Side-chain swaps in a nanobody against a plasmid stabilization system protein

The binder covers a surface formed by two helices, a loop between them and a short strand near the N-terminus of the target, a plasmid stabilization system protein from Myxococcaceae. The binder is a 120-residue nanobody, and both chains are numbered sequentially. All structures and binding outcomes here are computed predictions, not laboratory measurements.

Target sequence: MSPVHLHPDALQEAQTTVEWYEDKREGLGIEFLAELRRSVEAISANPRVAPLWPGAQAKAAGIHRFHMERFPFVLPYVVVGEQVTLLAIAHERRRPMYWQRRALAASHH

Starting nanobody: QVQLQESGGGLVQPGGSLRLSCAASGSTSIFQVVGWYRQDPGKGRELVALIDIGDDALYAGSVKGRFTISRDNAKNTVYLEMSSLKPEDTAVYYCNATLNSRRGGAQRFWGQGTQVTVSS

Backbone model:
């Protein structure tokens, strides 16, 4: 399995999202975090299976796109050597690729 | 009134270990989510680990494999076990906990912080 490193901003997005769902309904953020953890494990097990992010620039940067099943979030990530960096926990309605600059930092390891 | 108290910080040599604790008092509510943050002087707080009531945990890449977050429901306490400490782990560490109120909606609380120094 490839180690998955969460970008600090992605980890902060995880906590913010859990808190938002807990505000809506007790326990919903817990369900979100459980699926997020399983998604990270799935990425770790098979980092190259998920399709590339659409768009020529994102494809050239090697950015992969993992969709969560129950929750409307996508997980952009890059693979550099044997390390996977999860760039964001992005709600599907947010501005596309707002996390793009995080990929530059991860690519320069 | 809910109060969070961190403890366990201190001075340690590189490669050393520390165990931080975050204990809640003044509440009967169960922690839904707890995060450990750290802050260097002049920088913002960085979340390094979080855990929920179901024991699902996530870590920042900079600490994964070295830090372990855990909880003890009987003591209403969350721990951060830090190993293989590096000088860049030097920071004030804060816990942040989310509790649901009886009316719904999450309330978030910060602790006072505990200093961790990994010596030069």
């Amino acid at each position: 399995m490839s180690p998955v490193h969460l970008h600090p901003d992605a980890l902060q997005e995880a906590q913010t999202t859990v808190e938002w769902y807990e505000d809506k309904r007790e326990g919903l953020g817990i369900e979100f975090l459980a699926e997020l953890r399983r998604s990270v494990e799935a990425i770790s097990a098979n980092p190259r299976v998920a399709p590339l992010w659409p768009g020529a620039q994102a494809k050239a940067a090697g950015i992969h796109r993992f969709h969560m099943e129950r929750f409307p979030f996508v997980l952009p990530y890059v693979v550099v050597g044997e390390q996977v960096t999860l760039l964001a926990i992005a709600h599907e309605r947010r501005r596309p690729m707002y996390w793009q600059r995080r990929a530059l930092a991860a690519s320069h390891h | 009134q809910v109060q969070l108290q961190e403890s366990g910080g201190g001075l340690v040599q590189p490669g050393g270990s520390l165990r931080l604790s975050c204990a809640a008092s003044g509440s009967t509510s169960i922690f839904q989510v707890v995060g450990w943050y750290r802050q260097d002087p002049g920088k913002g707080r960085e979340l390094v680990a979080l855990i929920d009531i179901g024991d699902d945990a996530l870590y920042a890449g900079s600490v994964k494999g070295r830090f372990t977050i855990s909880r003890d429901n009987a003591k209403n306490t969350v721990y951060l076990e830090m190993s293989s400490l590096k000088p860049e782990d030097t920071a004030v560490y804060y816990c942040n906990a989310t509790l649901n109120s009886r009316r719904g909606g999450a309330q978030r609380f910060w602790g006072q912080g505990t200093q961790v120094t990994v010596s030069s």

Each step alters the template, meaning the best design so far, and is compared with it. Swaps are always in the binder.

The first step combines L to Y at position 50, in CDR2, with R to S at position 108, in CDR3. Predicted affinity falls. In the template, L50 lies against target L11, Q15 and L33, while R108 touches target E19 and forms a salt bridge with D23. The variant has no reliable pose, and either the added hydroxyl at 50 or the lost charge at 108 could be responsible.

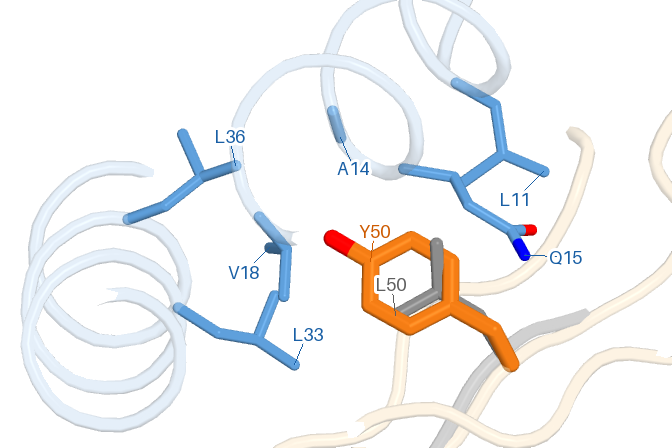
L to Y at position 50, overlaid on the template's pose near target L11, Q15 and L33, with the old side chain gray, the new one orange and target residues blue. In every panel, a dashed line is a polar contact in that particular model; the discussion ignores those that don't recur across predictions.

With G to D at position 54, in CDR2, the modelled interaction loses much of its strength. G54 has no steady target contact and the variant cannot be placed with confidence, so contacts do not explain the loss. The loop may need glycine's flexibility.

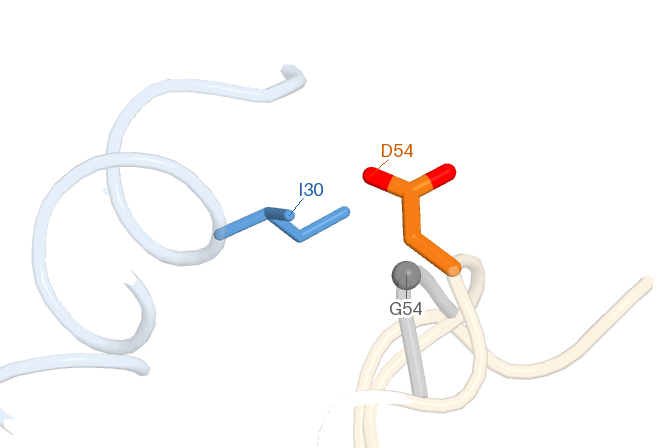
G to D at position 54, with target I30.

The variant with Q to E at position 32, in CDR1, is predicted to bind far more loosely. Q32 only grazes target I30, and no dependable pose emerges with glutamate. Repulsion from the target's nearby E22 and E26 is a plausible cause.

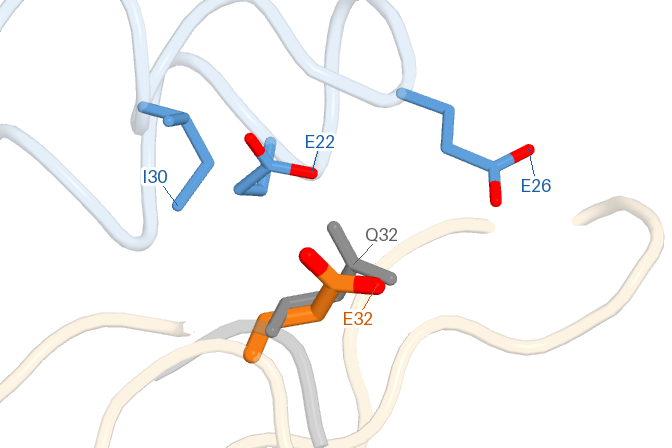
Q to E at position 32, with target E22, E26 and I30.

The sequence containing D to I at position 52, in CDR2, binds far more tightly in the model. Both side chains rest against target I30 and L33, but isoleucine presumably suits these hydrocarbon neighbors without the cost of burying a charge. Binder V33 also trades target V18 for Q15 and E19, binder L58 trades L36 for L11, and binder N100 leaves E26. This variant becomes the template.

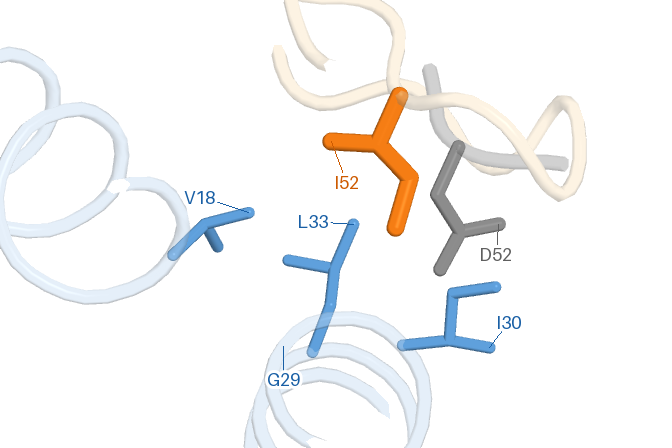
D to I at position 52, with target V18, I30 and L33.

For D to G at position 55, in CDR2, together with L to R at position 99, in CDR3, the model expects binding to rise. Neither position holds a steady target contact before or after, although binder V33 regains target V18 and binder L47 reaches Q12. The higher net charge may suit the target's acidic stretch, but neither swap can be credited alone. Both are carried forward.

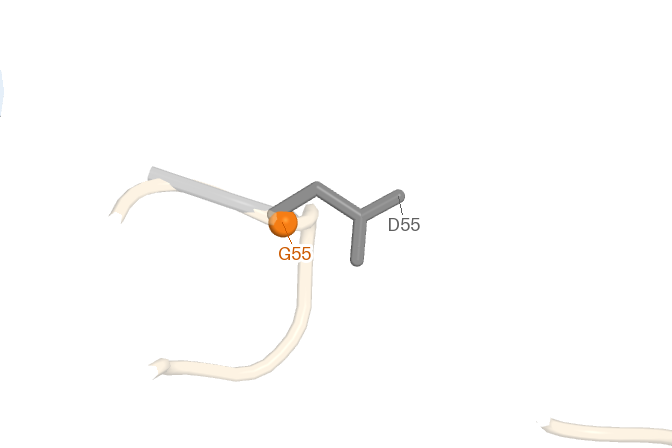
D to G at position 55, with no target residue close enough to be drawn.

The variant with N to E at position 100, in CDR3, probably binds much less strongly, according to the prediction. N100 makes a hydrogen bond to the backbone of target E22, whereas the variant finds no settled pose. Glutamate cannot donate such a bond and likely clashes in charge with this acidic region.

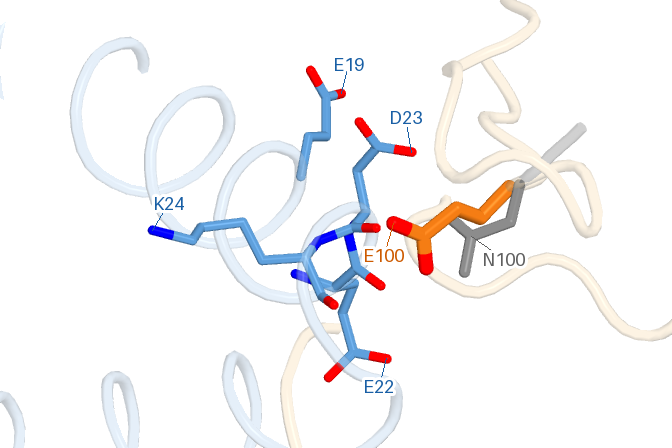
N to E at position 100, overlaid on the template's pose near target E19, E22 and D23.

For L to N at position 50 with G to K at position 105, in CDR3, predicted affinity drops sharply. L50 contacts target L11 and Q15, and the backbone of G105 hydrogen-bonds to target D23. The variant's placement is uncertain, and lost hydrophobic packing cannot be separated from a possible disturbance of the loop.

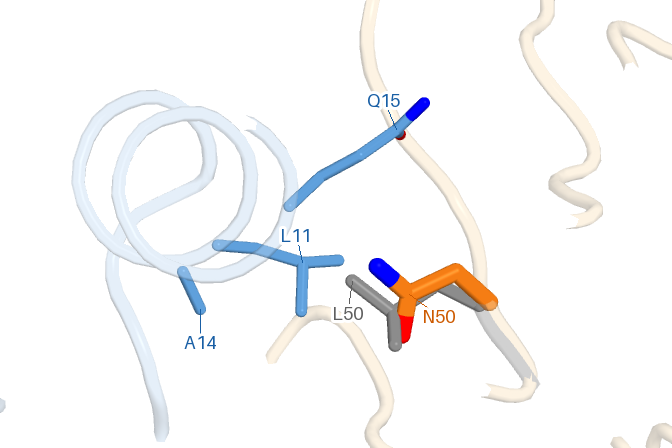
L to N at position 50, overlaid on the template's pose near target L11, A14 and Q15.

With L to R at position 58, in CDR2, the computed interaction weakens greatly. L58 nestles against target L11 and L33, and the arginine variant yields no trustworthy pose. A positive charge probably fits poorly among these leucines and close to target R37.

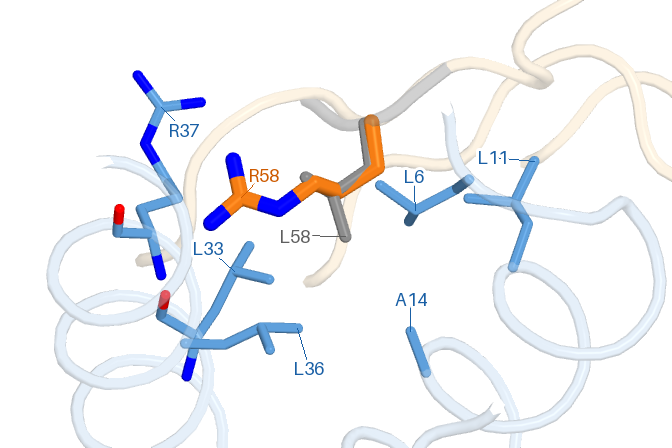
L to R at position 58, overlaid on the template's pose near target L11, L33 and R37.

Pairing L to V at position 58 with G to T at position 105 gives far looser predicted binding. No clear pose remains to show what becomes of their contacts with target L11, L33 and D23. Valine may be too short, or threonine may strain the loop.

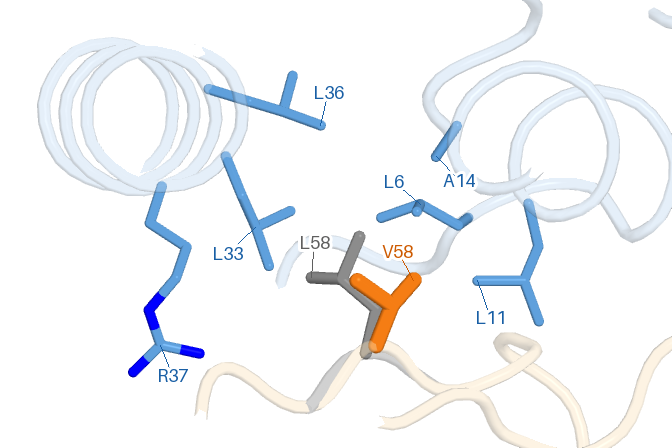
L to V at position 58, overlaid on the template's pose near target L11, L33 and L36.

The sequence containing I to E at position 53, in CDR2, is modelled as binding much less tightly. I53 leans on target I30, whereas glutamate puts a negative charge close to target E26. These changes apparently outweigh a new salt bridge from binder D56 to target R37 and added packing between binder N100 and target E22.

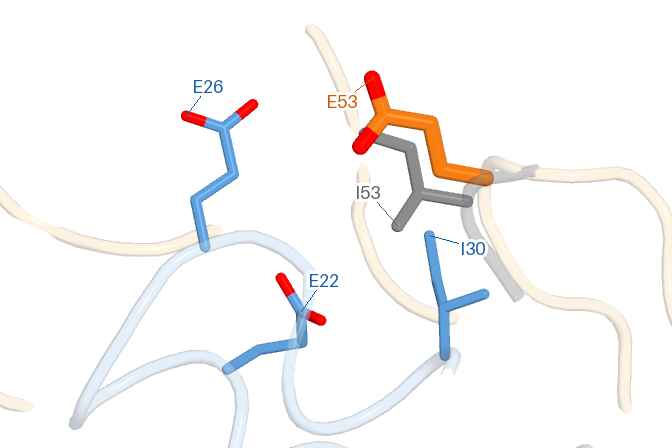
I to E at position 53, with target E22, E26 and I30.

For V to L at position 33, in CDR1, with L to Q at position 58, the model expects binding to fall steeply. Binder V33 fits against target Q15, V18 and E19, and L58 against target L11 and L33. The variant is not reliably placed, and crowding at 33 or polarity at 58 could each account for the loss.

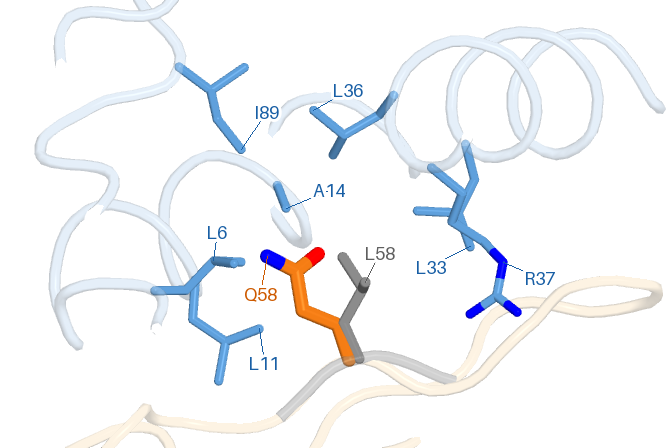
L to Q at position 58, overlaid on the template's pose near target L11, L33 and L36.

The variant with L to E at position 58 is expected to bind far less strongly. The packing against target L11 and L33 gives way to an uncertain pose. Since both charges fare badly here, the site appears to need a nonpolar side chain, even with target R37 nearby.

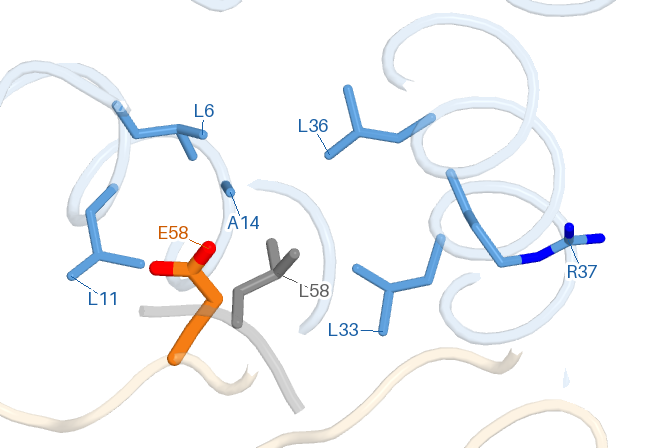
L to E at position 58, with target L11, L33 and R37.

For I to P at position 53, predicted affinity falls a long way. Proline only brushes target I30, which isoleucine rests against, and binder L47 loses target Q12. Together with the glutamate result, this suggests that covering I30 matters, though proline may also distort the loop.

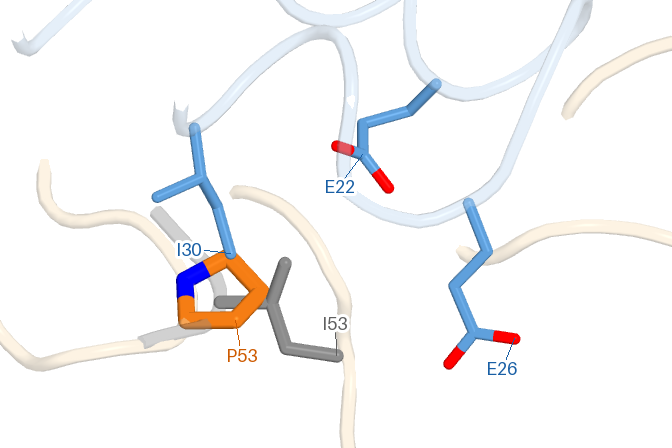
I to P at position 53, with target E22, E26 and I30.

With I to Q at position 52 and D to K at position 56, both in CDR2, the modelled interaction loses a great deal of strength. I52 touches target V18, I30 and L33, but glutamine keeps only L33. D56 lies against target L33 and R37, while lysine keeps only R37 and brings a like charge beside it. The pose shifts, and binder Q32 and V33 lose contacts. Both swaps may contribute.

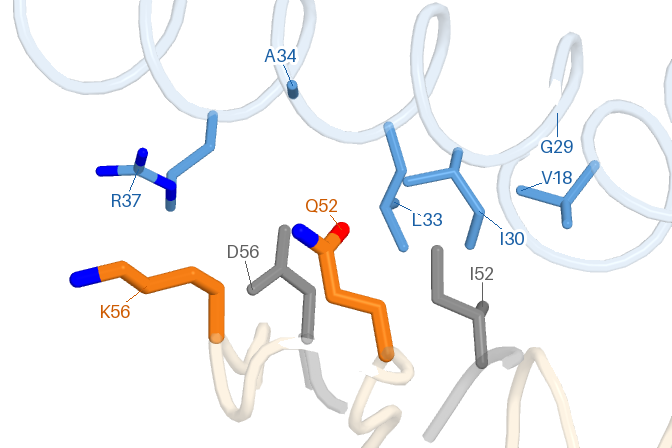
I to Q at position 52 and D to K at position 56, with target V18, I30, L33 and R37.

The variant with L to F at position 50 is predicted to bind more tightly. Leucine reaches target L11 and Q15, and the ring adds A14, V18 and L33, apparently filling the space between the helices better. Binder V33 loses target V18, and binder N96 loses its hydrogen bond to Q15. This variant becomes the template. The earlier tyrosine, tried on another template alongside a second swap, does not settle whether a hydroxyl fits here.

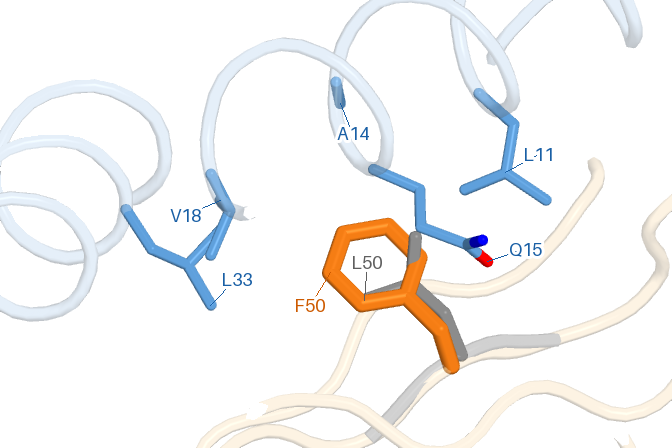
L to F at position 50, with target L11, A14, Q15, V18 and L33.

The sequence containing R to I at position 108 binds far more loosely in the model. R108 now forms a salt bridge with target E19, which isoleucine cannot make, and the variant lacks a convincing pose. The positive charge appears important, consistent with the earlier pair that included serine.

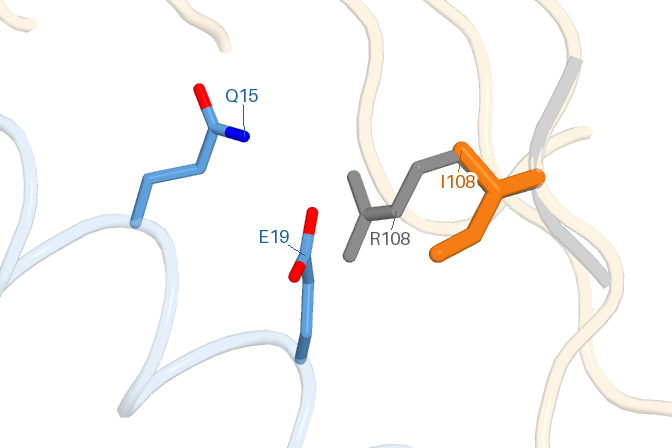
R to I at position 108, overlaid on the template's pose near target Q15 and E19.

For L to F at position 58, the model expects binding to hold about level. The ring keeps target L33 and exchanges L11 for L6, L36 and R37. Binder D56 gains a salt bridge with R37, while binder Q32 loses target E22. A larger nonpolar residue thus seems tolerated without clear benefit, and the template keeps leucine.

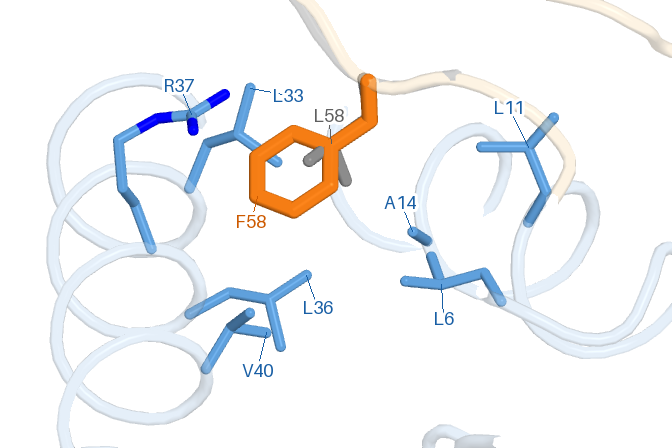
L to F at position 58, with target L6, L11, L33, L36 and R37.

The best design carries F50, I52, G55 and R99. It has a confidently modelled interface and is predicted to bind far more strongly than the starting nanobody.

Final nanobody: QVQLQESGGGLVQPGGSLRLSCAASGSTSIFQVVGWYRQDPGKGRELVAFIIIGGDALYAGSVKGRFTISRDNAKNTVYLEMSSLKPEDTAVYYCNATRNSRRGGAQRFWGQGTQVTVSS

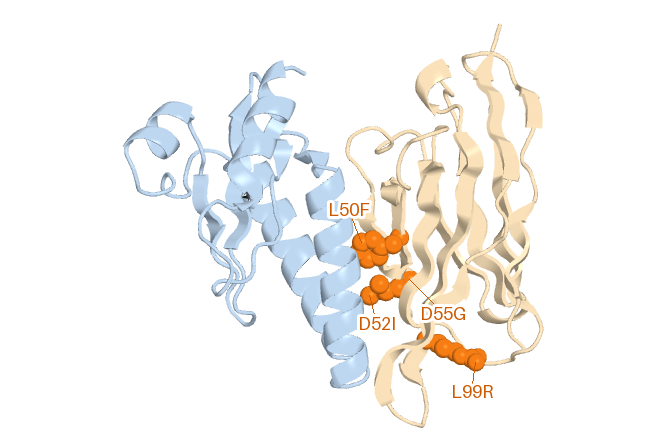
The final complex, with the target pale blue, the binder pale orange and side chains that differ from the start as orange spheres.

The predictions favor a hydrophobic CDR2 over target L11, A14, V18, I30 and L33, with phenylalanine at binder position 50, isoleucine at 52 and 53, and leucine or phenylalanine at 58. Along the acidic stretch, they favor keeping binder R108 against target E19 and N100 against the backbone of E22. The binder's framework completes the interface, with Y37 hydrogen-bonding to target Q12 and Q15 and G61 to the strand at H5 and L6, though neither position is varied. The predictions disfavor charge at binder positions 52, 53 and 58, proline at 53, and new acidic residues at 32, 54 and 100. Replacing G105, or placing lysine at 56 beside target R37, also looks risky, although that evidence comes only from paired swaps.